# Designing a two-helix minibinder against a MafK-like protein

The starting design was a 68-residue minibinder whose two helices lay against the C-terminal region of a MafK-like transcription factor from Tenebrionidae.

Target: MPQEPRKSERKSLPPLSPGPILDISDDELVSISVRDLNRQLKLRGLSREDIVRMKQRRRTLKNRGYAASCRIKRIEQKDELETEKTQEWRDMETMQEEIKHMKDEMSSIRTRFEALKKFAINNKIPIPTELENL

Starting design: MSRRKRILRRLYRRIVRAPRRFFREVIENIRESDDDDDSEELEEAVKELYREIMRFLAKIYRFLMRLL

Backbone model:
Amino acid sequence: MPQEPRKSERKSLPPLSPGPILDISDDELVSISVRDLNRQLKLRGLSREDIVRMKQRRRTLKNRGYAASCRIKRIEQKDELETEKTQEWRDMETMQEEIKHMKDEMSSIRTRFEALKKFAINNKIPIPTELENL
Amino acid sequence: MSRRKRILRRLYRRIVRAPRRFFREVIENIRESDDDDDSEELEEAVKELYREIMRFLAKIYRFLMRLL
């Protein structure tokens, strides 16, 4: 048996408009339990007629498979975003790999160039200032 | 072409001059000092290192041009 909070903290709500009532979406309306729905509708101070209307809307949406359609839409939106992020990540990974290969190549060249610098010193060949720090 | 790309191109052209001069002098020294088959092998190794350095500098240049 559900127990509802005391009405001493009830707030005034705007008049009903066509379609969804206030701040409860159709997705939330079909996904919460009946107990939680009753609690939330009573907390918002909806009239008995509005509560009946919202419960009928919930039944109608469930019969039409609304909740499954909303989950499918969320999956599709997530897949599209993840595809774009994956491409950006691959582009960054490609650049990082290029930098790593350039660093490895530089290290290999530096080792052999140091050997050449020793040869140049032994044979009294001047080393340009631009090359001394390699 | 942007101003930064022009500056990078001028810098690259200046940077490649020092390796050209140095390797020419090394190769000339090898040719003057040695007359045997070992000097031909050493000369070819030096030329290969020169080509690797120049390819590497060009690779760096192309990479930086893509970023600018």

Binder helix 1 met the target around F113, L116, F119 and the loop from I125 to P128. Helix 2 followed the target's helix from M95 to F119, combining hydrophobic contacts with salt bridges. All structures and binding outcomes here were computed, not measured. Each candidate was made from the baseline, the best design up to that point, and compared with it. Mutations always refer to the binder.

## F23A

F23, on helix 1, rested against target F113 and L116. With alanine there, predicted affinity decreased sharply. A23 kept no stable contact, probably because a methyl group could not span the space the ring had filled.

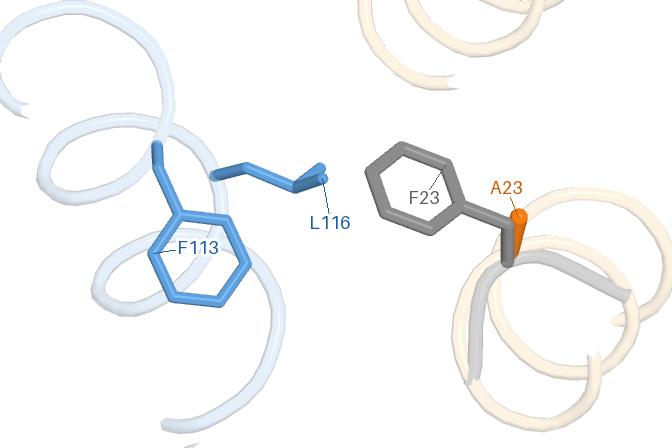
F23A beside target F113 and L116, with the old side chain gray, the new one orange and target residues blue. The close-ups each come from a single predicted structure, whose polar contacts are dashed; the text goes by what most predictions agree on, which may be fewer bonds.

## E25I

E25, also on helix 1, only grazed target I125 and P126. The isoleucine candidate ranked lower. I25 merely brushed I125, a change too small to explain the result, although a polar residue may suit this edge better.

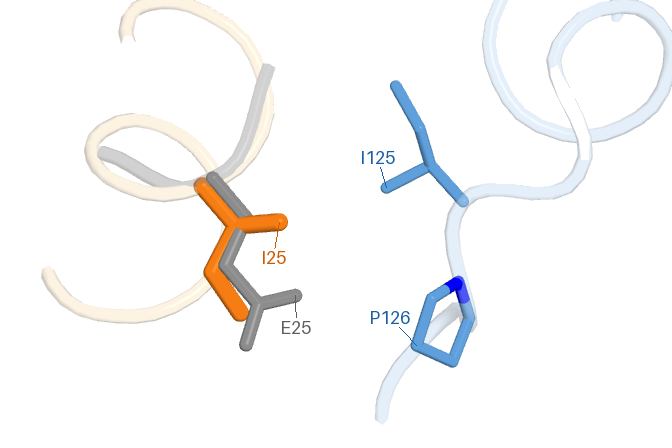
E25I with target I125 and P126.

## F23L

Leucine offered a larger hydrophobic replacement than alanine for the ring lying on target F113 and L116. Computed binding went down steeply, and no reliable binding arrangement emerged. Together with F23A, this suggested a need for phenylalanine's size or flat aromatic shape.

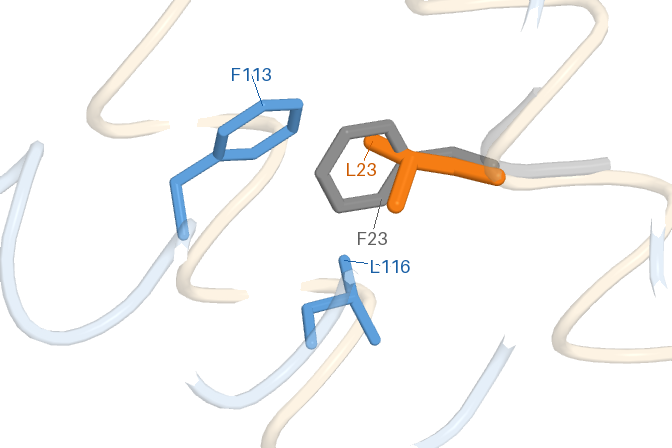
F23L with target F113 and L116.

## V26R/V46P/E52S

V26 touched target F119 and I125. On helix 2, V46 skimmed L116 and E52 formed a salt bridge with R112. Predicted affinity was much lower, and the binder could not be placed with confidence. Charge in a hydrophobic patch, proline within a helix and loss of an ion pair were all plausible causes.

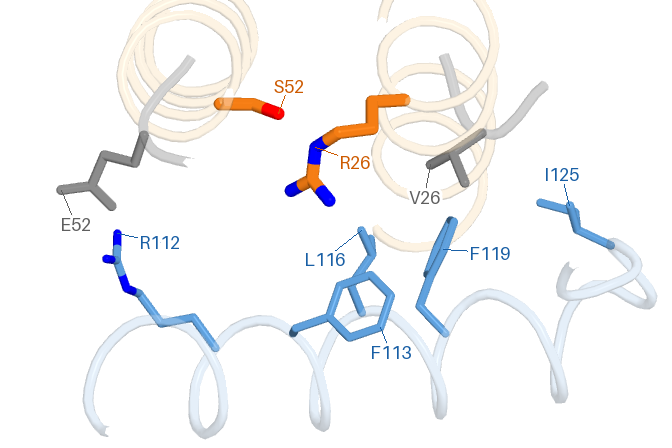
V26R and E52S laid onto the earlier design's pose, with target R112, F113, L116, F119 and I125.

## F22D/E25L/R66Q

F22 nestled among target F113, L116, A120, I125, I127, P128 and L131. E25 sat at the rim, and R66 paired with target E98. The candidate ranked far lower, with no dependable model of the complex. Burying aspartate in a hydrophobic pocket was the likeliest problem, though it was not tested alone.

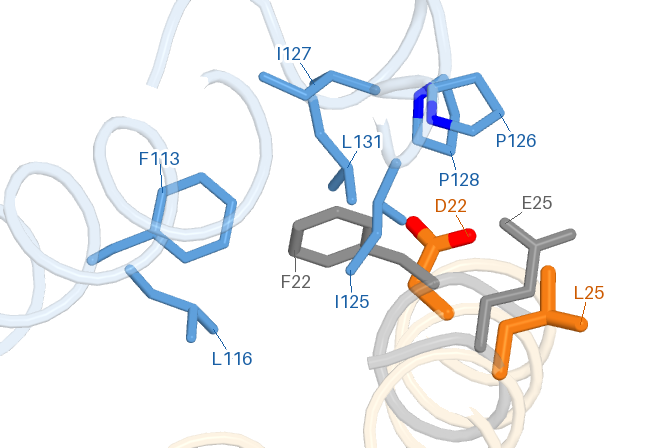
F22D and E25L laid onto the earlier design's pose, with target F113, L116, I125, P126, I127, P128 and L131.

## N29H

N29, on helix 1, contacted only target I125. With histidine, predicted affinity increased. H29 kept that contact, reached F119 and N123, and hydrogen-bonded to N123; elsewhere, binder F63 gained contact with E98. A ring with polar nitrogens apparently suited a site offering both hydrophobic surface and an amide. This became the baseline.

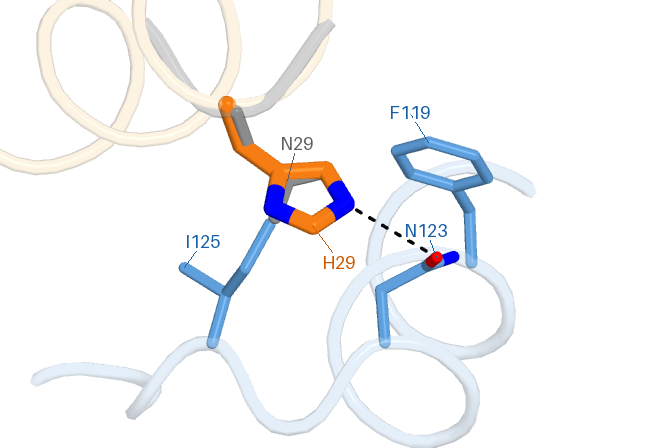
N29H with target F119, N123 and I125.

## E52D/I53M/F56L

Along helix 2, E52 paired with target R112, I53 touched I109, and F56 covered M102, E105, M106 and I109. Computed binding went up, and all three mutations were carried forward.

D52 kept the salt bridge and added contact with I109, M53 reached F113 as well as I109, and L56 retained the ring's partners. Binder L49 also gained I109, while A18 lost target L131, K59 lost M102 and F63 lost E98. A closer fit around I109 may have helped, but no single mutation could be credited.

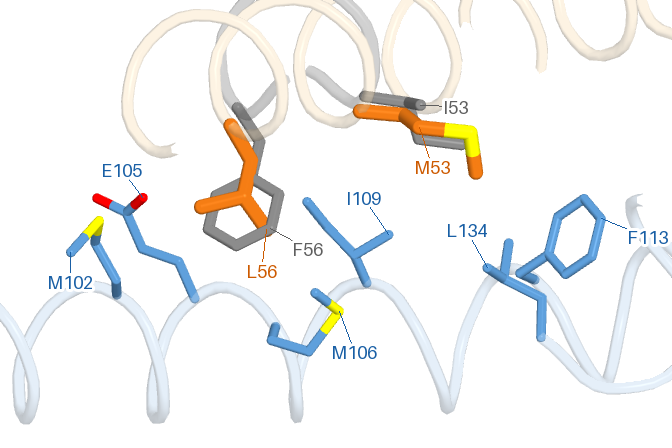
F56L and I53M with target M102, E105, M106, I109, F113 and L134.

## L49P/K59E/F63M

On helix 2, L49 lay against target I109, R112, F113 and L116, K59 paired with E105, and F63 covered M95, I99 and M102. Predicted affinity fell a long way, leaving the binder's placement uncertain. Proline could have distorted the helix, glutamate could have repelled E105, and methionine lacked the ring's broad face. These effects could not be separated.

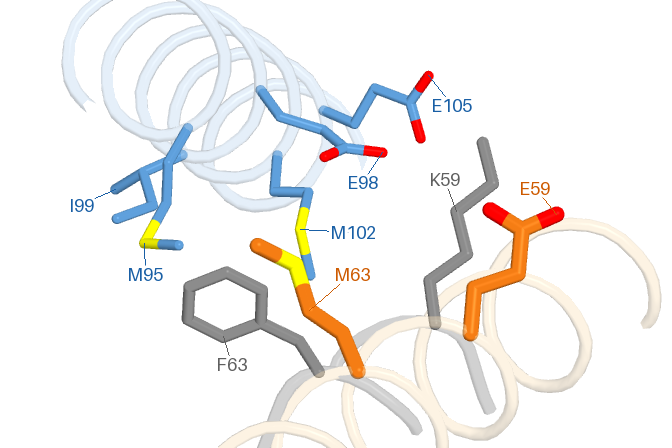
F63M and K59E with target M95, E98, I99, M102 and E105.

## L11A/I15L/A45E

L11 and I15 on helix 1 and A45 on helix 2 had no lasting target contacts. The candidate ranked about level with the baseline and was not kept. The replacements also stayed clear of the target, which probably explained the tolerance.

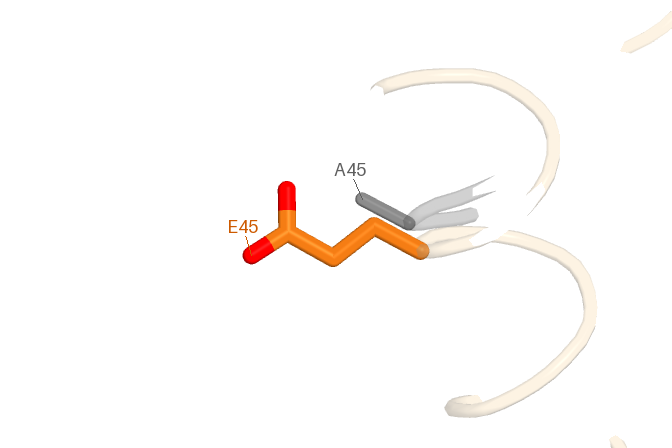
A45E, with no target residue close enough to be drawn.

## P19I

P19, on helix 1, leaned on target L131. Isoleucine left predicted affinity essentially unchanged. I19 kept that contact; binder R14 gained E130 and A18 gained P128 and L131, while L49 lost I109. Either nonpolar side chain seemed adequate, and proline stayed.

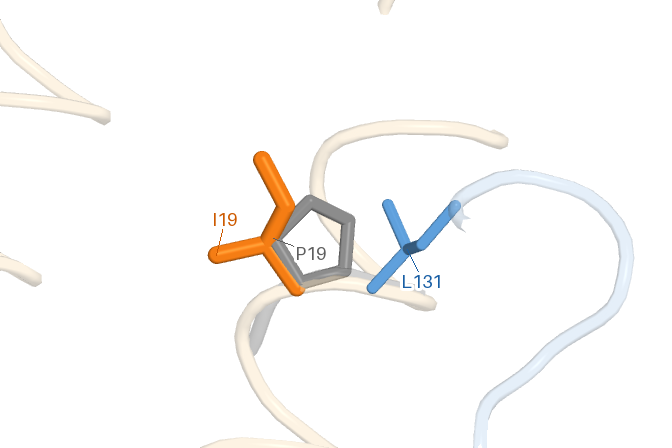
P19I with target L131.

## E25D/D38E/L42M

E25 grazed the target loop. On helix 2, D38 had no steady partner and L42 touched target F119. Computed binding held about steady, so the baseline remained. D25 brushed I125, E38 stayed free and M42 still met F119, as might be expected of conservative swaps.

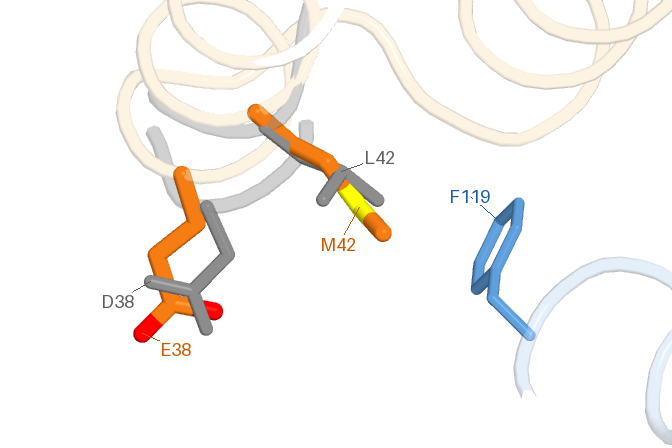
L42M and D38E with target F119.

## L49A

This mutation shortened the leucine seated among target I109, R112, F113 and L116. The candidate ranked much lower. A49 only skimmed R112, and binder F23 lost F113, despite added contacts at binder A18, D52 and F63. Leucine probably both filled this site and supported the neighboring packing.

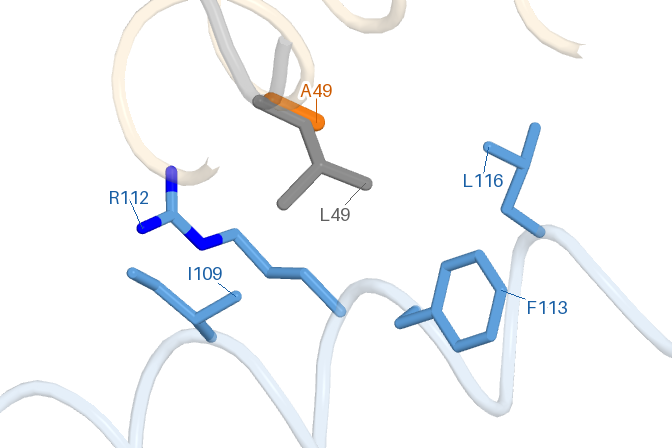
L49A with target I109, R112, F113 and L116.

## E25D/L42I/L49K

E25 bordered the target loop, L42 met target F119, and L49 occupied the patch between I109 and L116. Predicted affinity was far lower, with no trustworthy docked structure. E25D had been tolerated in another combination. Lysine was the leading suspect, since it would bring positive charge into a hydrophobic site beside R112.

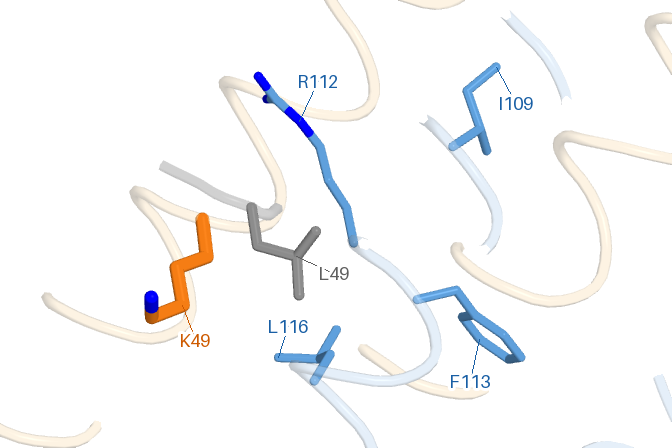
L49K with target I109, R112, F113 and L116.

## E28R

E28, on helix 1, made no persistent target contact. Reversing its charge made little difference to the ranking, and the mutation was dropped. R28 found no partner either, so charge here appeared unimportant.

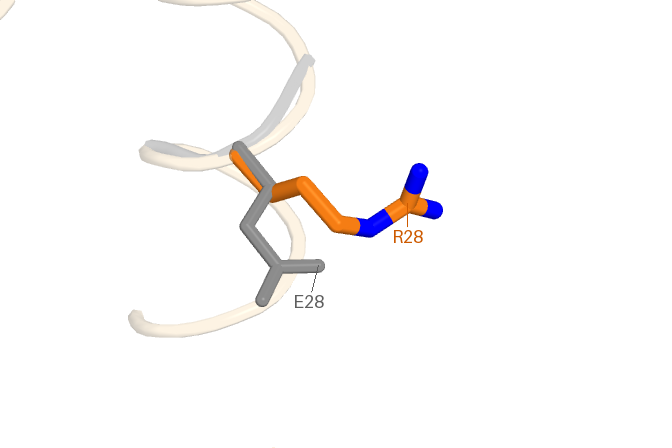
E28R, with no target residue close enough to be drawn.

## E25Y/L49N/L56G

E25 lay at the rim, L49 faced target I109, R112, F113 and L116, and L56 covered M102, E105, M106 and I109. Computed binding dropped heavily, and the model gave no clear placement. Losing both leucines probably removed much of the hydrophobic surface, and glycine may also have loosened the helix.

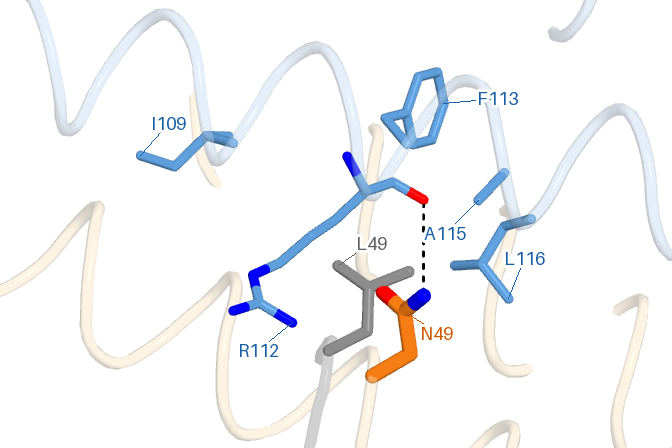
L49N with target I109, R112, F113, A115 and L116.

## A18M/L42K/K59R

A18, on helix 1, touched target E130, L42 touched F119, and K59 paired with E105. Predicted affinity stayed about the same, and the baseline was retained. M18 kept E130, K42 let go of F119, and R59 traded the salt bridge for a hydrogen bond to H101 and contact with M102. Binder I60 gained M102 while M53 lost F113. Gains and losses may have offset each other.

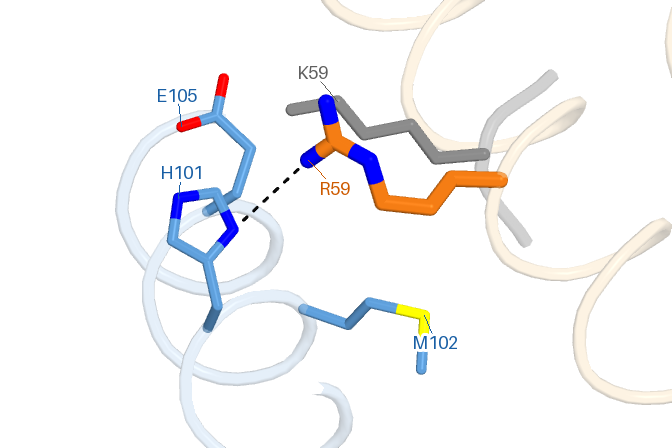
K59R with target H101, M102 and E105.

## D34I

D34, in the loop between the binder's helices, had no regular target partner. The isoleucine candidate ranked roughly even and was set aside. I34 did reach target F119, but a contact from a potentially mobile loop may have been worth little.

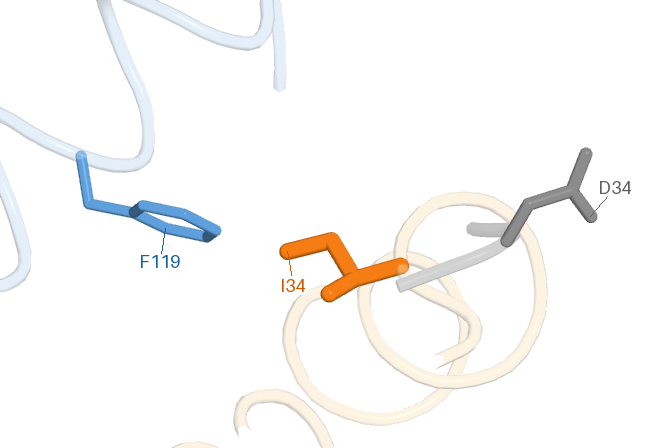
D34I with target F119.

## A18P/E48K/R66Y

A18 touched target E130, E48 on helix 2 lightly approached R112, and R66 paired with E98. Computed binding hardly moved, and none of these mutations was kept. P18 retained E130, K48 put a like charge near R112, and Y66 had no stable contact. These peripheral charge interactions seemed to matter little.

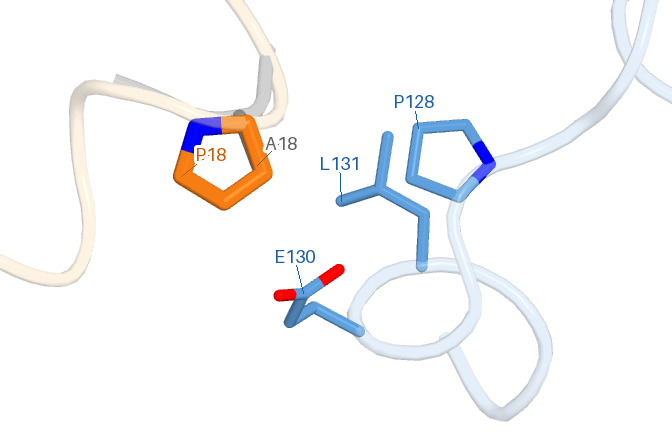
A18P with target P128, E130 and L131.

## E48Q

This mutation neutralized the glutamate at the fringe of target R112. Predicted affinity was similar to the baseline's, which stood. Q48 still grazed R112, and binder A18 lost E130. The negative charge at position 48 appeared dispensable.

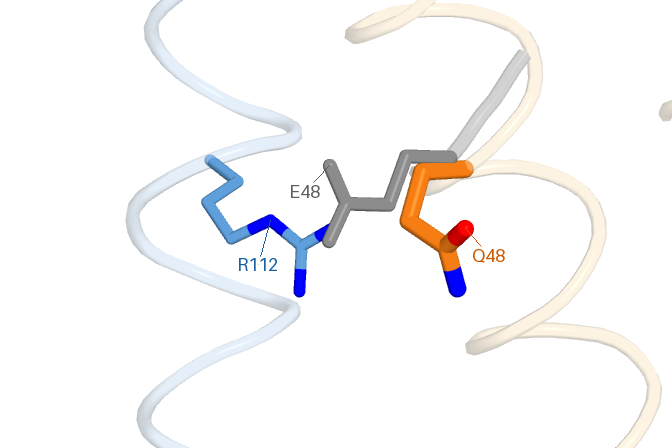
E48Q with target R112.

## The final design

The best design carried N29H/E52D/I53M/F56L. It ranked far higher than the start, and its interface was modelled with confidence.

Final design: MSRRKRILRRLYRRIVRAPRRFFREVIEHIRESDDDDDSEELEEAVKELYRDMMRLLAKIYRFLMRLL

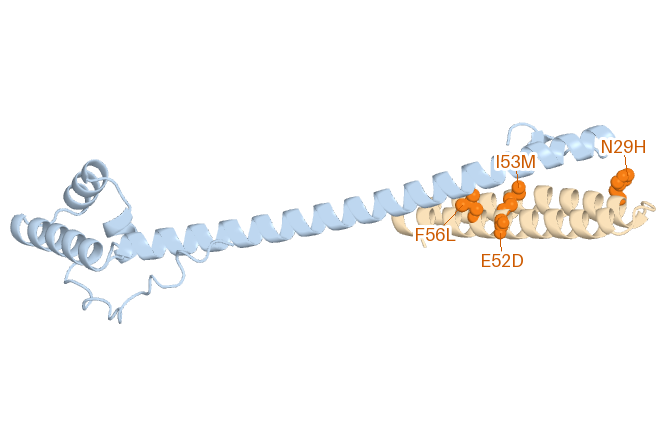
The whole final complex, with the target pale blue, the binder pale orange and side chains that differ from the start as orange spheres.

## What the target wanted from a binder

The predictions favored a hydrophobic core against target I109, F113 and L116. Single mutations gave the clearest evidence: binder position 23 needed phenylalanine over leucine or alanine, and position 49 needed leucine's bulk over alanine. F22, V26, L56 and F63 extended the nonpolar surface, although their individual importance was not isolated.

Beside that core, the predictions favored histidine at binder position 29, where it could both meet target F119 and hydrogen-bond to N123. They also favored D52, M53 and L56 as a set, with an acid facing R112 and aliphatic side chains around I109. Binder positions 18, 19, 28, 34, 42 and 48 accepted substitutions, and the salt bridges from K59 and R66 could be lost in some combinations without predicted cost.

The changes to avoid were shrinking F23 or L49 and placing isoleucine at position 25. Less certainly, because they came only in combinations, the predictions also argued against charged or polar residues in the hydrophobic core and against proline or glycine within helix 2.